Substitutions in a minibinder against a PilZ domain-containing protein

The target is a PilZ domain-containing protein from Acidobacteriota, possibly just one domain of it, and the binder is a helical miniprotein of 87 residues. Nothing here was measured: all structures and effects on binding are a model's predictions.

Target sequence: MLVGNVILMGDRTSNDDSRGMSVRDRRFCIRYPFASDAVVLDLETGSRTEGVTSDLSMGGIFVCTSKPLPSNTRVRITLTRKDQKLDGLGMVRIVKPRIGMGIEFLDLEQPHYGVLRRWIEQLGKSR

Starting binder: MSLVEKLKEKLRKRVPDEEKRAYADEYIDAYGDGGNEDDSYLEKFIKFAAKNKDDLLEAVKEYIDDPEQVEEKEYFIEVLVEYAESQ

In the starting design, binder helix 2 lies over target Pro33 and Ala35. Helix 3 runs from target Asp37 past Cys64 and Ile99 to Lys96 and Phe62, and helix 4 makes polar contacts with target Arg31, Ser54 and Asp55. Each mutant is made from the best design so far, called the parent, and compared with it.

What do E26D and Y27F do together? In binder helix 2, both residues rest on target Pro33; Glu26 forms a salt bridge with target Arg127, and Tyr27 hydrogen-bonds to target Asp55.

Result: The pair is predicted to weaken binding and is dropped. Asp26 keeps the salt bridge but leaves the proline, while Phe27 has no hydroxyl to offer target Asp55. Either change could be responsible.

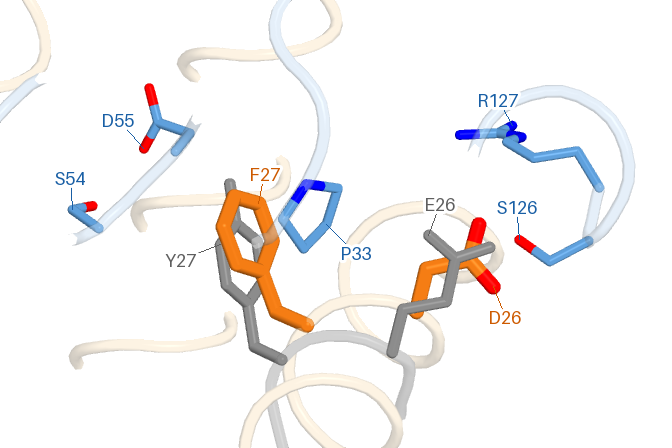
E26D and Y27F near target Pro33, Asp55 and Arg127, with old side chains gray, new ones orange and target residues blue. These views use one predicted model apiece and draw its polar contacts as dashes; a bond that most other predictions lack is treated as absent in the text.

What about I64L, where a binder loop only grazes target Arg31 and Asp55?

Result: This mutant outperforms the parent in silico and replaces it. Leu64 settles against both residues, probably because branching farther from the backbone puts its bulk within their reach.

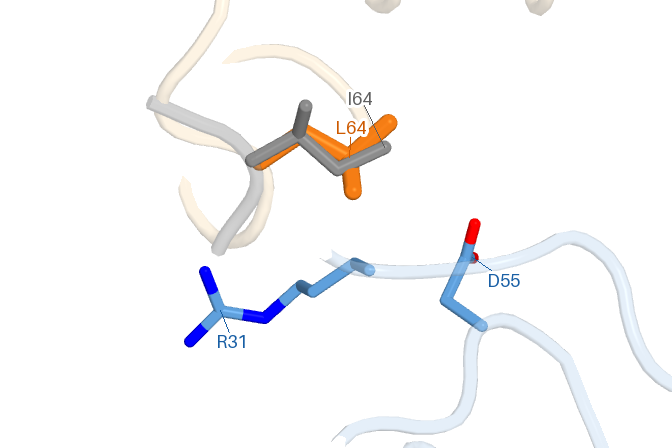
I64L beside target Arg31 and Asp55.

How does E26D fare with E62R? Binder Glu26 touches target Pro33 and Arg127, and Glu62 in helix 3 forms a salt bridge with target Lys96.

Result: The predicted loss is large, and the parent stays. The binder shifts, its Asp26 scarcely reaches target Arg127, and its Arg62 puts a positive charge beside target Lys96. Repulsion is plausible, though neither substitution is tested alone.

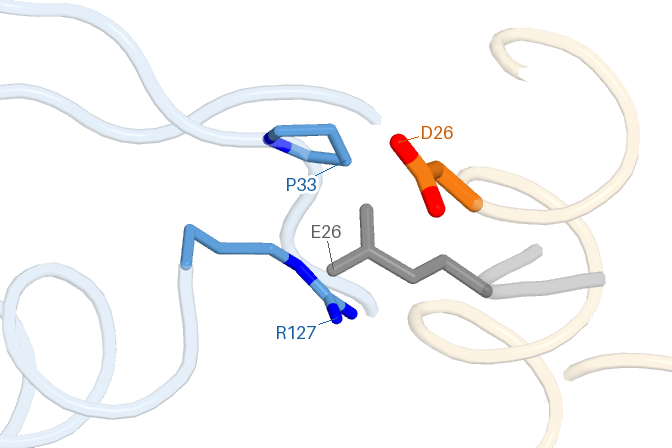
E26D with target Pro33 and Arg127.

What follows from A30V, which enlarges a helix 2 side chain resting on target Pro33?

Result: It is predicted to be deleterious and is discarded. Val30 also reaches target Phe34 and Ala35, but binder Tyr63 loses its hydrogen bond to target Asp55. Crowding, or valine's poor fit to helices, may outweigh the added contact.

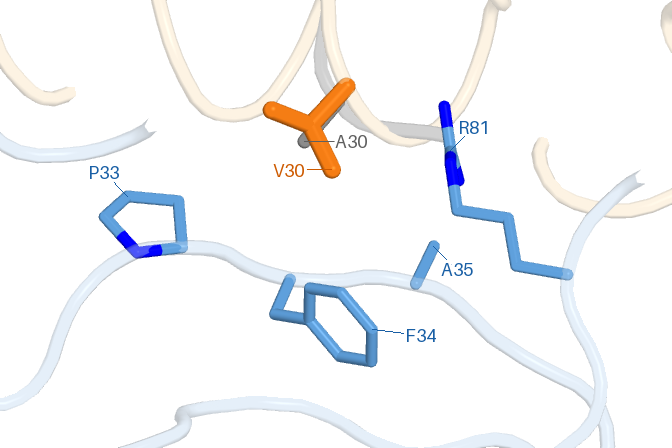
A30V against target Pro33, Phe34 and Ala35.

Does E62D matter, shortening the binder acid paired with target Lys96?

Result: It is predicted to be neutral, so Glu62 stays. Aspartate makes the same salt bridge, presumably because the flexible lysine adjusts.

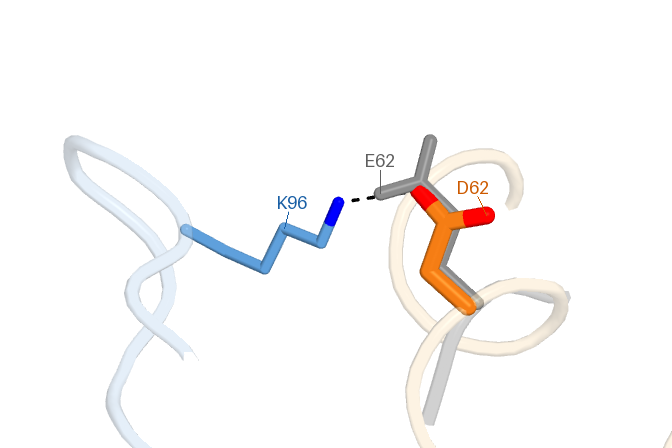
E62D beside target Lys96.

What happens with F48L and Y63N in helix 3? Binder Phe48 lies against target Cys64 and Ile99, while binder Tyr63 touches target Phe62 and hydrogen-bonds to target Asp55.

Result: The mutant is less likely to bind, by the model, and is set aside. Leu48 loses target Ile99, and Asn63 trades its partners for the backbone of target Met1. Losing either ring's broad surface could explain this.

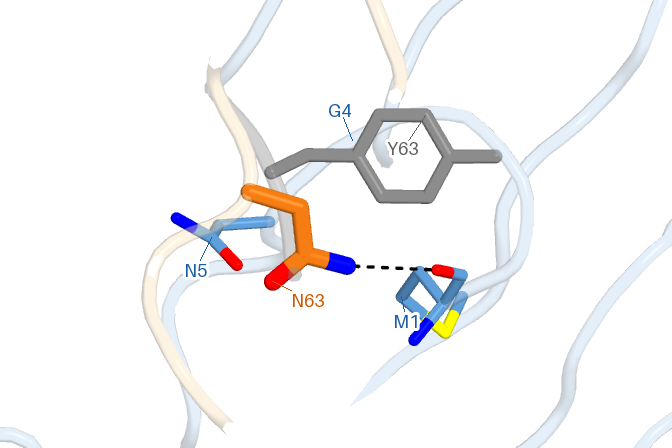
Y63N near target Met1, Gly4 and Asn5, with the old binder overlaid on the new pose.

And F48Y, which adds a hydroxyl to the ring on target Cys64 and Ile99?

Result: Predicted binding is about the same, and Phe48 remains. Tyr48 keeps both contacts and hydrogen-bonds to the backbone of target Ile99, which may only repay the cost of taking the hydroxyl out of water.

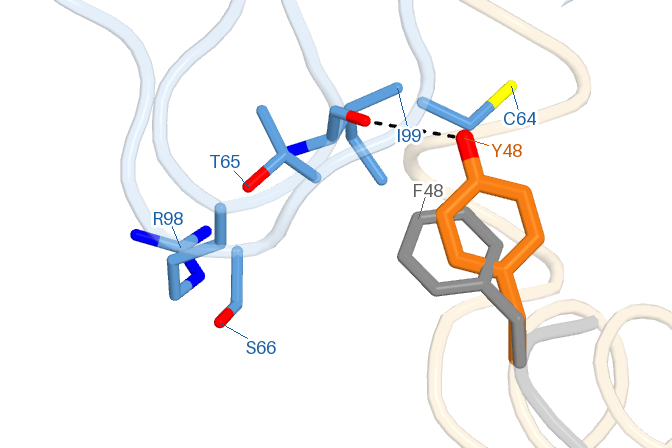
F48Y among target Cys64, Thr65 and Ile99.

How does F45M behave, replacing another helix 3 ring that touches target Cys64?

Result: It is predicted to strengthen binding and becomes the parent. Met45 keeps that contact, while binder Lys44 now meets target Val52 and binder Tyr63 meets target Arg31, giving up its hydrogen bond to target Asp55. A flexible side chain may let the helix seat better.

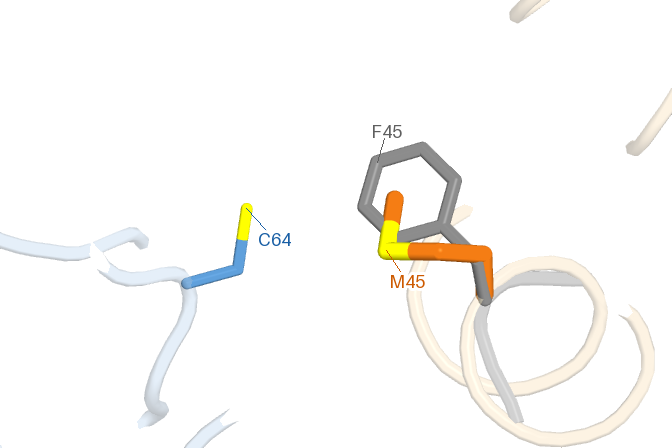
F45M next to target Cys64.

What does Y27W do where the binder's tyrosine touches target Pro33 and hydrogen-bonds to target Asp55?

Result: It underperforms by a wide margin in silico and is rejected. Trp27 touches both residues and target Ser54 but lacks the hydrogen bond. Binder Glu26 and Tyr31 lose packing, suggesting that the larger ring displaces its neighbors.

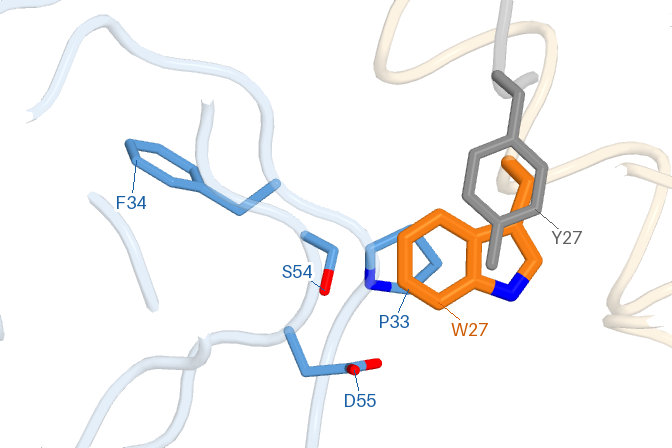
Y27W with target Pro33, Ser54 and Asp55.

What if Y27N, at that same site, accompanies Y41E? Binder Tyr41 in helix 3 covers target Ala35, Ser36 and Asp37, with hydrogen bonds to target Asp37 and Thr80.

Result: This is a predicted loss, and neither is kept. Asn27 touches only target Pro33, although binder Tyr23 takes over the bond to target Asp55. Glu41 sits near the like charge of target Asp37. Both lost packing and repulsion may contribute.

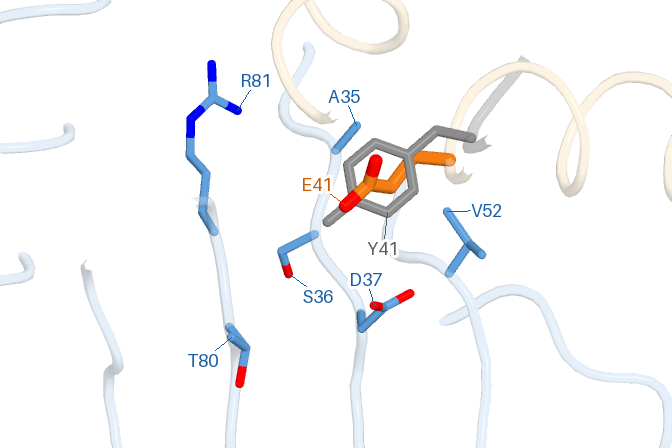
Y41E near target Ala35, Ser36 and Asp37.

How do Y41H and E62L combine, altering the binder's ring at target Asp37 and its salt bridge to target Lys96?

Result: They are predicted to be strongly deleterious, so the parent stands. His41 still bonds to the backbone of target Asp37, but Leu62 finds no lasting partner. The binder moves, and its Phe48 and Asn52 leave target Ile99. Losing the polar link to the lysine may matter, but this pair cannot establish that.

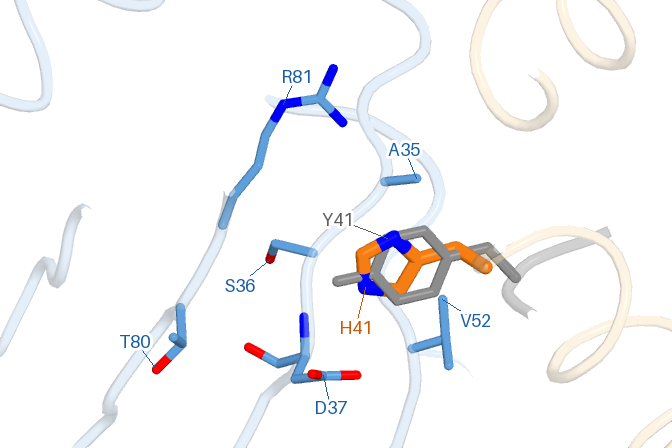
Y41H with target Ala35, Asp37 and Val52.

What comes of Y31F with E62Q? Binder Tyr31 in helix 2 touches target Ala35, Val52 and Ser54 and bonds to the backbone of target Thr53; binder Glu62 pairs with target Lys96.

Result: The pair is predicted to be beneficial, and both are carried forward. Phe31 retains target Ala35 and Ser54, and Gln62 hydrogen-bonds to the lysine. Binder Ala59 gains contact with target Ile99. The hydroxyl and the charge seem dispensable, though the contacts do not clearly explain the gain or assign it to either substitution.

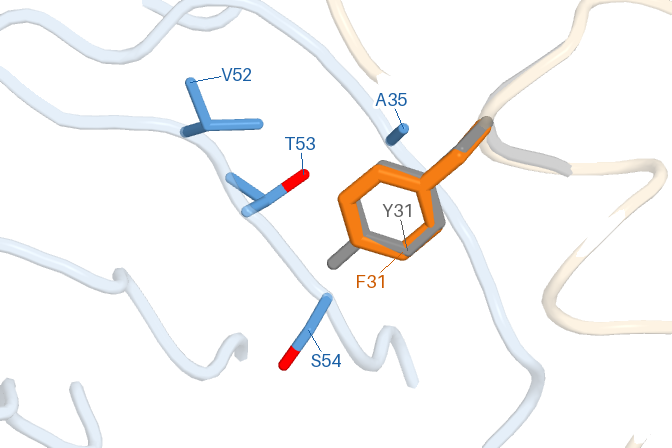
Y31F among target Ala35, Val52, Thr53 and Ser54.

What is the effect of D55N? The binder's own Asp55, in helix 3, forms a salt bridge with target Arg98 and touches target Ile99.

Result: The model sees little change, and the parent is retained. Asn55 keeps the packing without the salt bridge, which therefore seems to contribute little.

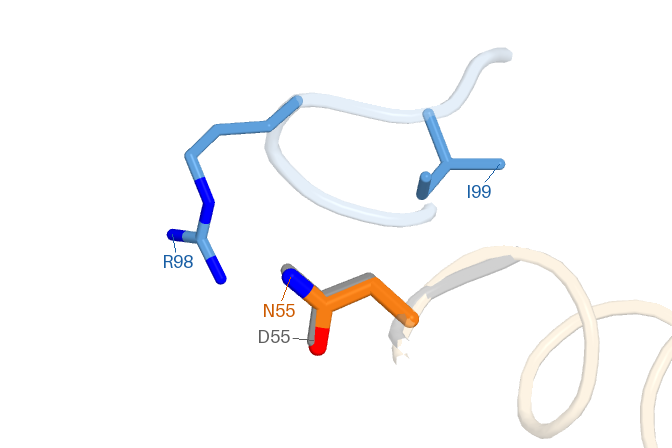
Binder D55N beside target Arg98 and Ile99.

What about A30G with Y63D? Binder Ala30 rests on target Pro33, and binder Tyr63 on target Arg31, Asp55, Phe62 and Ile94.

Result: Binding is predicted to weaken sharply, and both are dropped. The binder repositions, with Gly30 only skimming the target and Asp63 bonding to the backbone of target Gly4. The missing ring, a helix loosened by glycine, or both could be the cause.

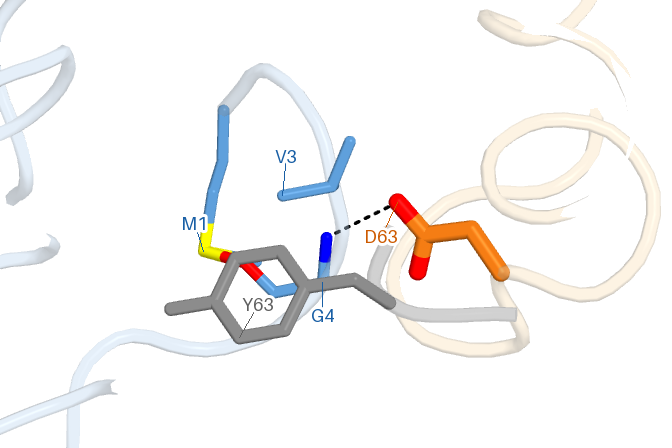
Y63D near target Met1, Val3 and Gly4, with the old binder overlaid on the new pose.

How does Y27A fare, trimming the helix 2 side chain at target Pro33 and Asp55 to a methyl group?

Result: The mutant is far less likely to bind, by the model, and is discarded. Ala27 reaches only the proline, and the shifted binder loses its loop contacts with target Arg31. Binder Tyr23 bonds to target Asp55 instead, apparently a poor replacement for the original ring and hydroxyl.

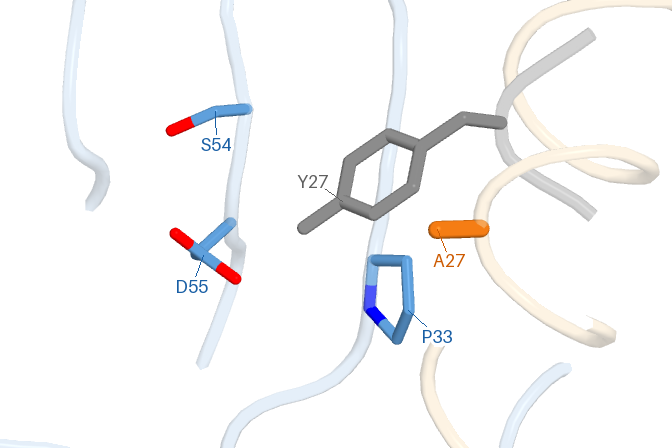
Y27A with target Pro33, Ser54 and Asp55.

What does Y41F change? In this parent, binder Tyr41 covers target Ala35, Ser36, Asp37 and Val52 and hydrogen-bonds to that aspartate.

Result: The substitution is predicted to be neutral and is not adopted. Phe41 keeps most of the packing without the hydrogen bonds, suggesting that they add little.

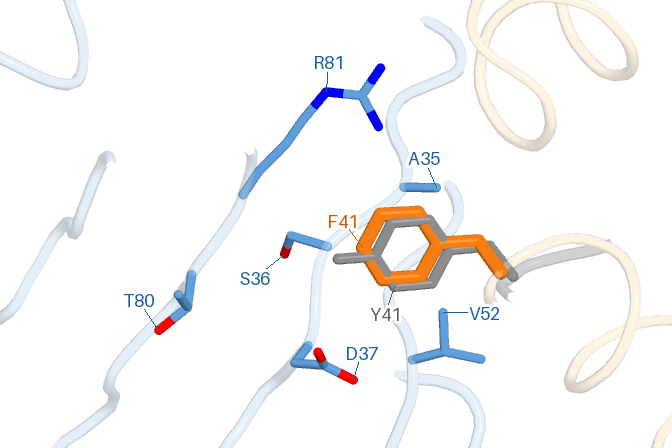
Y41F over target Ala35, Ser36 and Asp37.

And Y41H by itself, on that same patch?

Result: It roughly matches the parent in silico, so Tyr41 stays. His41 lies against target Ala35, Ser36 and Val52, and a smaller ring seems sufficient. This points to E62L in the earlier pair's loss, although the parent has since changed.

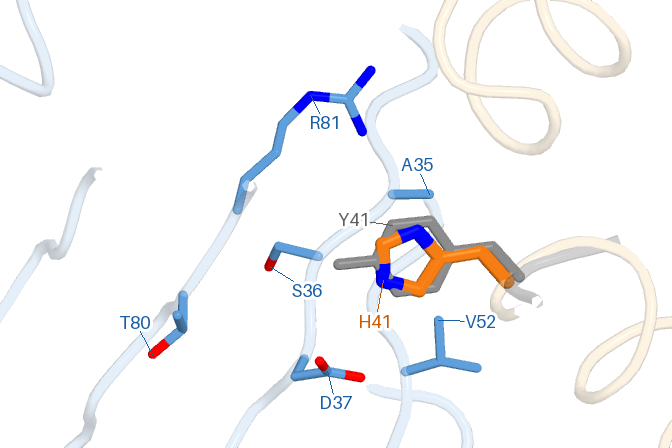
Y41H over target Ala35, Ser36 and Val52.

What happens with Q69A, where binder helix 4 hydrogen-bonds to the backbone of target Arg31?

Result: A large predicted loss leaves the parent in place. Ala69 has no stable contact, and the binder slips, bringing its Lys73 near the positive target Arg31. The glutamine may help fix the binder's orientation.

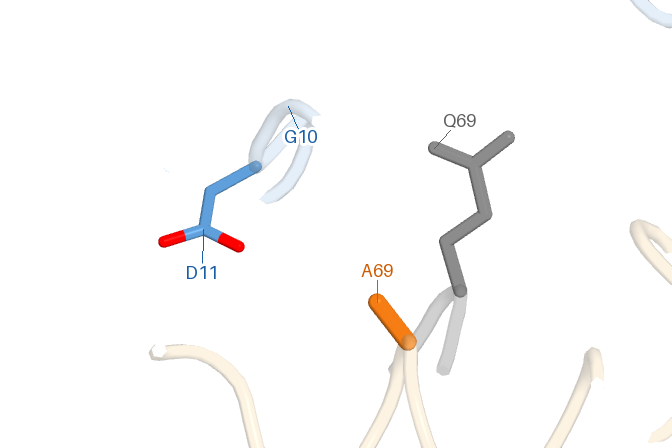
Q69A near target Gly10 and Asp11, with the old binder overlaid on the new pose.

The best design carries Y31F, F45M, E62Q and I64L. It far outperforms the starting design in silico, and its interface is predicted with confidence.

Final binder: MSLVEKLKEKLRKRVPDEEKRAYADEYIDAFGDGGNEDDSYLEKMIKFAAKNKDDLLEAVKQYLDDPEQVEEKEYFIEVLVEYAESQ

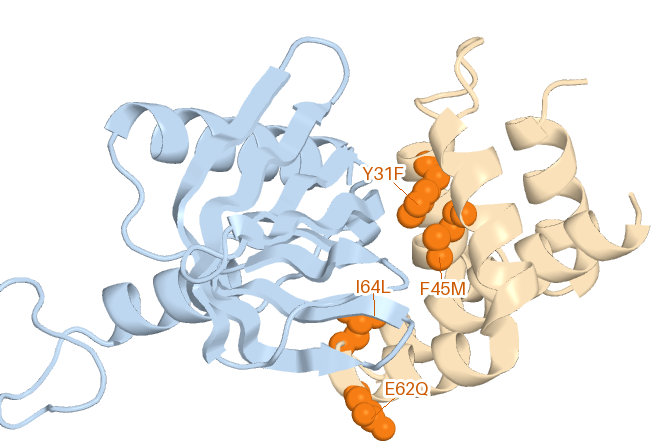
The final complex, with the target pale blue, the binder pale orange and side chains that differ from the start as orange spheres.

What does this target want from a binder? The predictions favor a close fit around target Arg31, Pro33 and Asp55. On the binder, that means tyrosine at 27 for its ring and hydroxyl, glutamine at 69 to reach the target backbone, leucine at 64 and a small alanine at 30. Binder Glu26 and Tyr63 also look worth keeping, though they were changed only in pairs.

Elsewhere on the binder, the predictions favor flexible methionine at 45 against target Cys64 and an acid or amide at 62 facing target Lys96. They accept phenylalanine at 31, phenylalanine or tyrosine at 48, and tyrosine, phenylalanine or histidine at 41. They argue against shrinking or enlarging binder Tyr27, valine at 30 and alanine at 69. On the less certain evidence of double mutants, they also discourage an acid at 41, small polar residues at 63, and arginine or leucine at 62.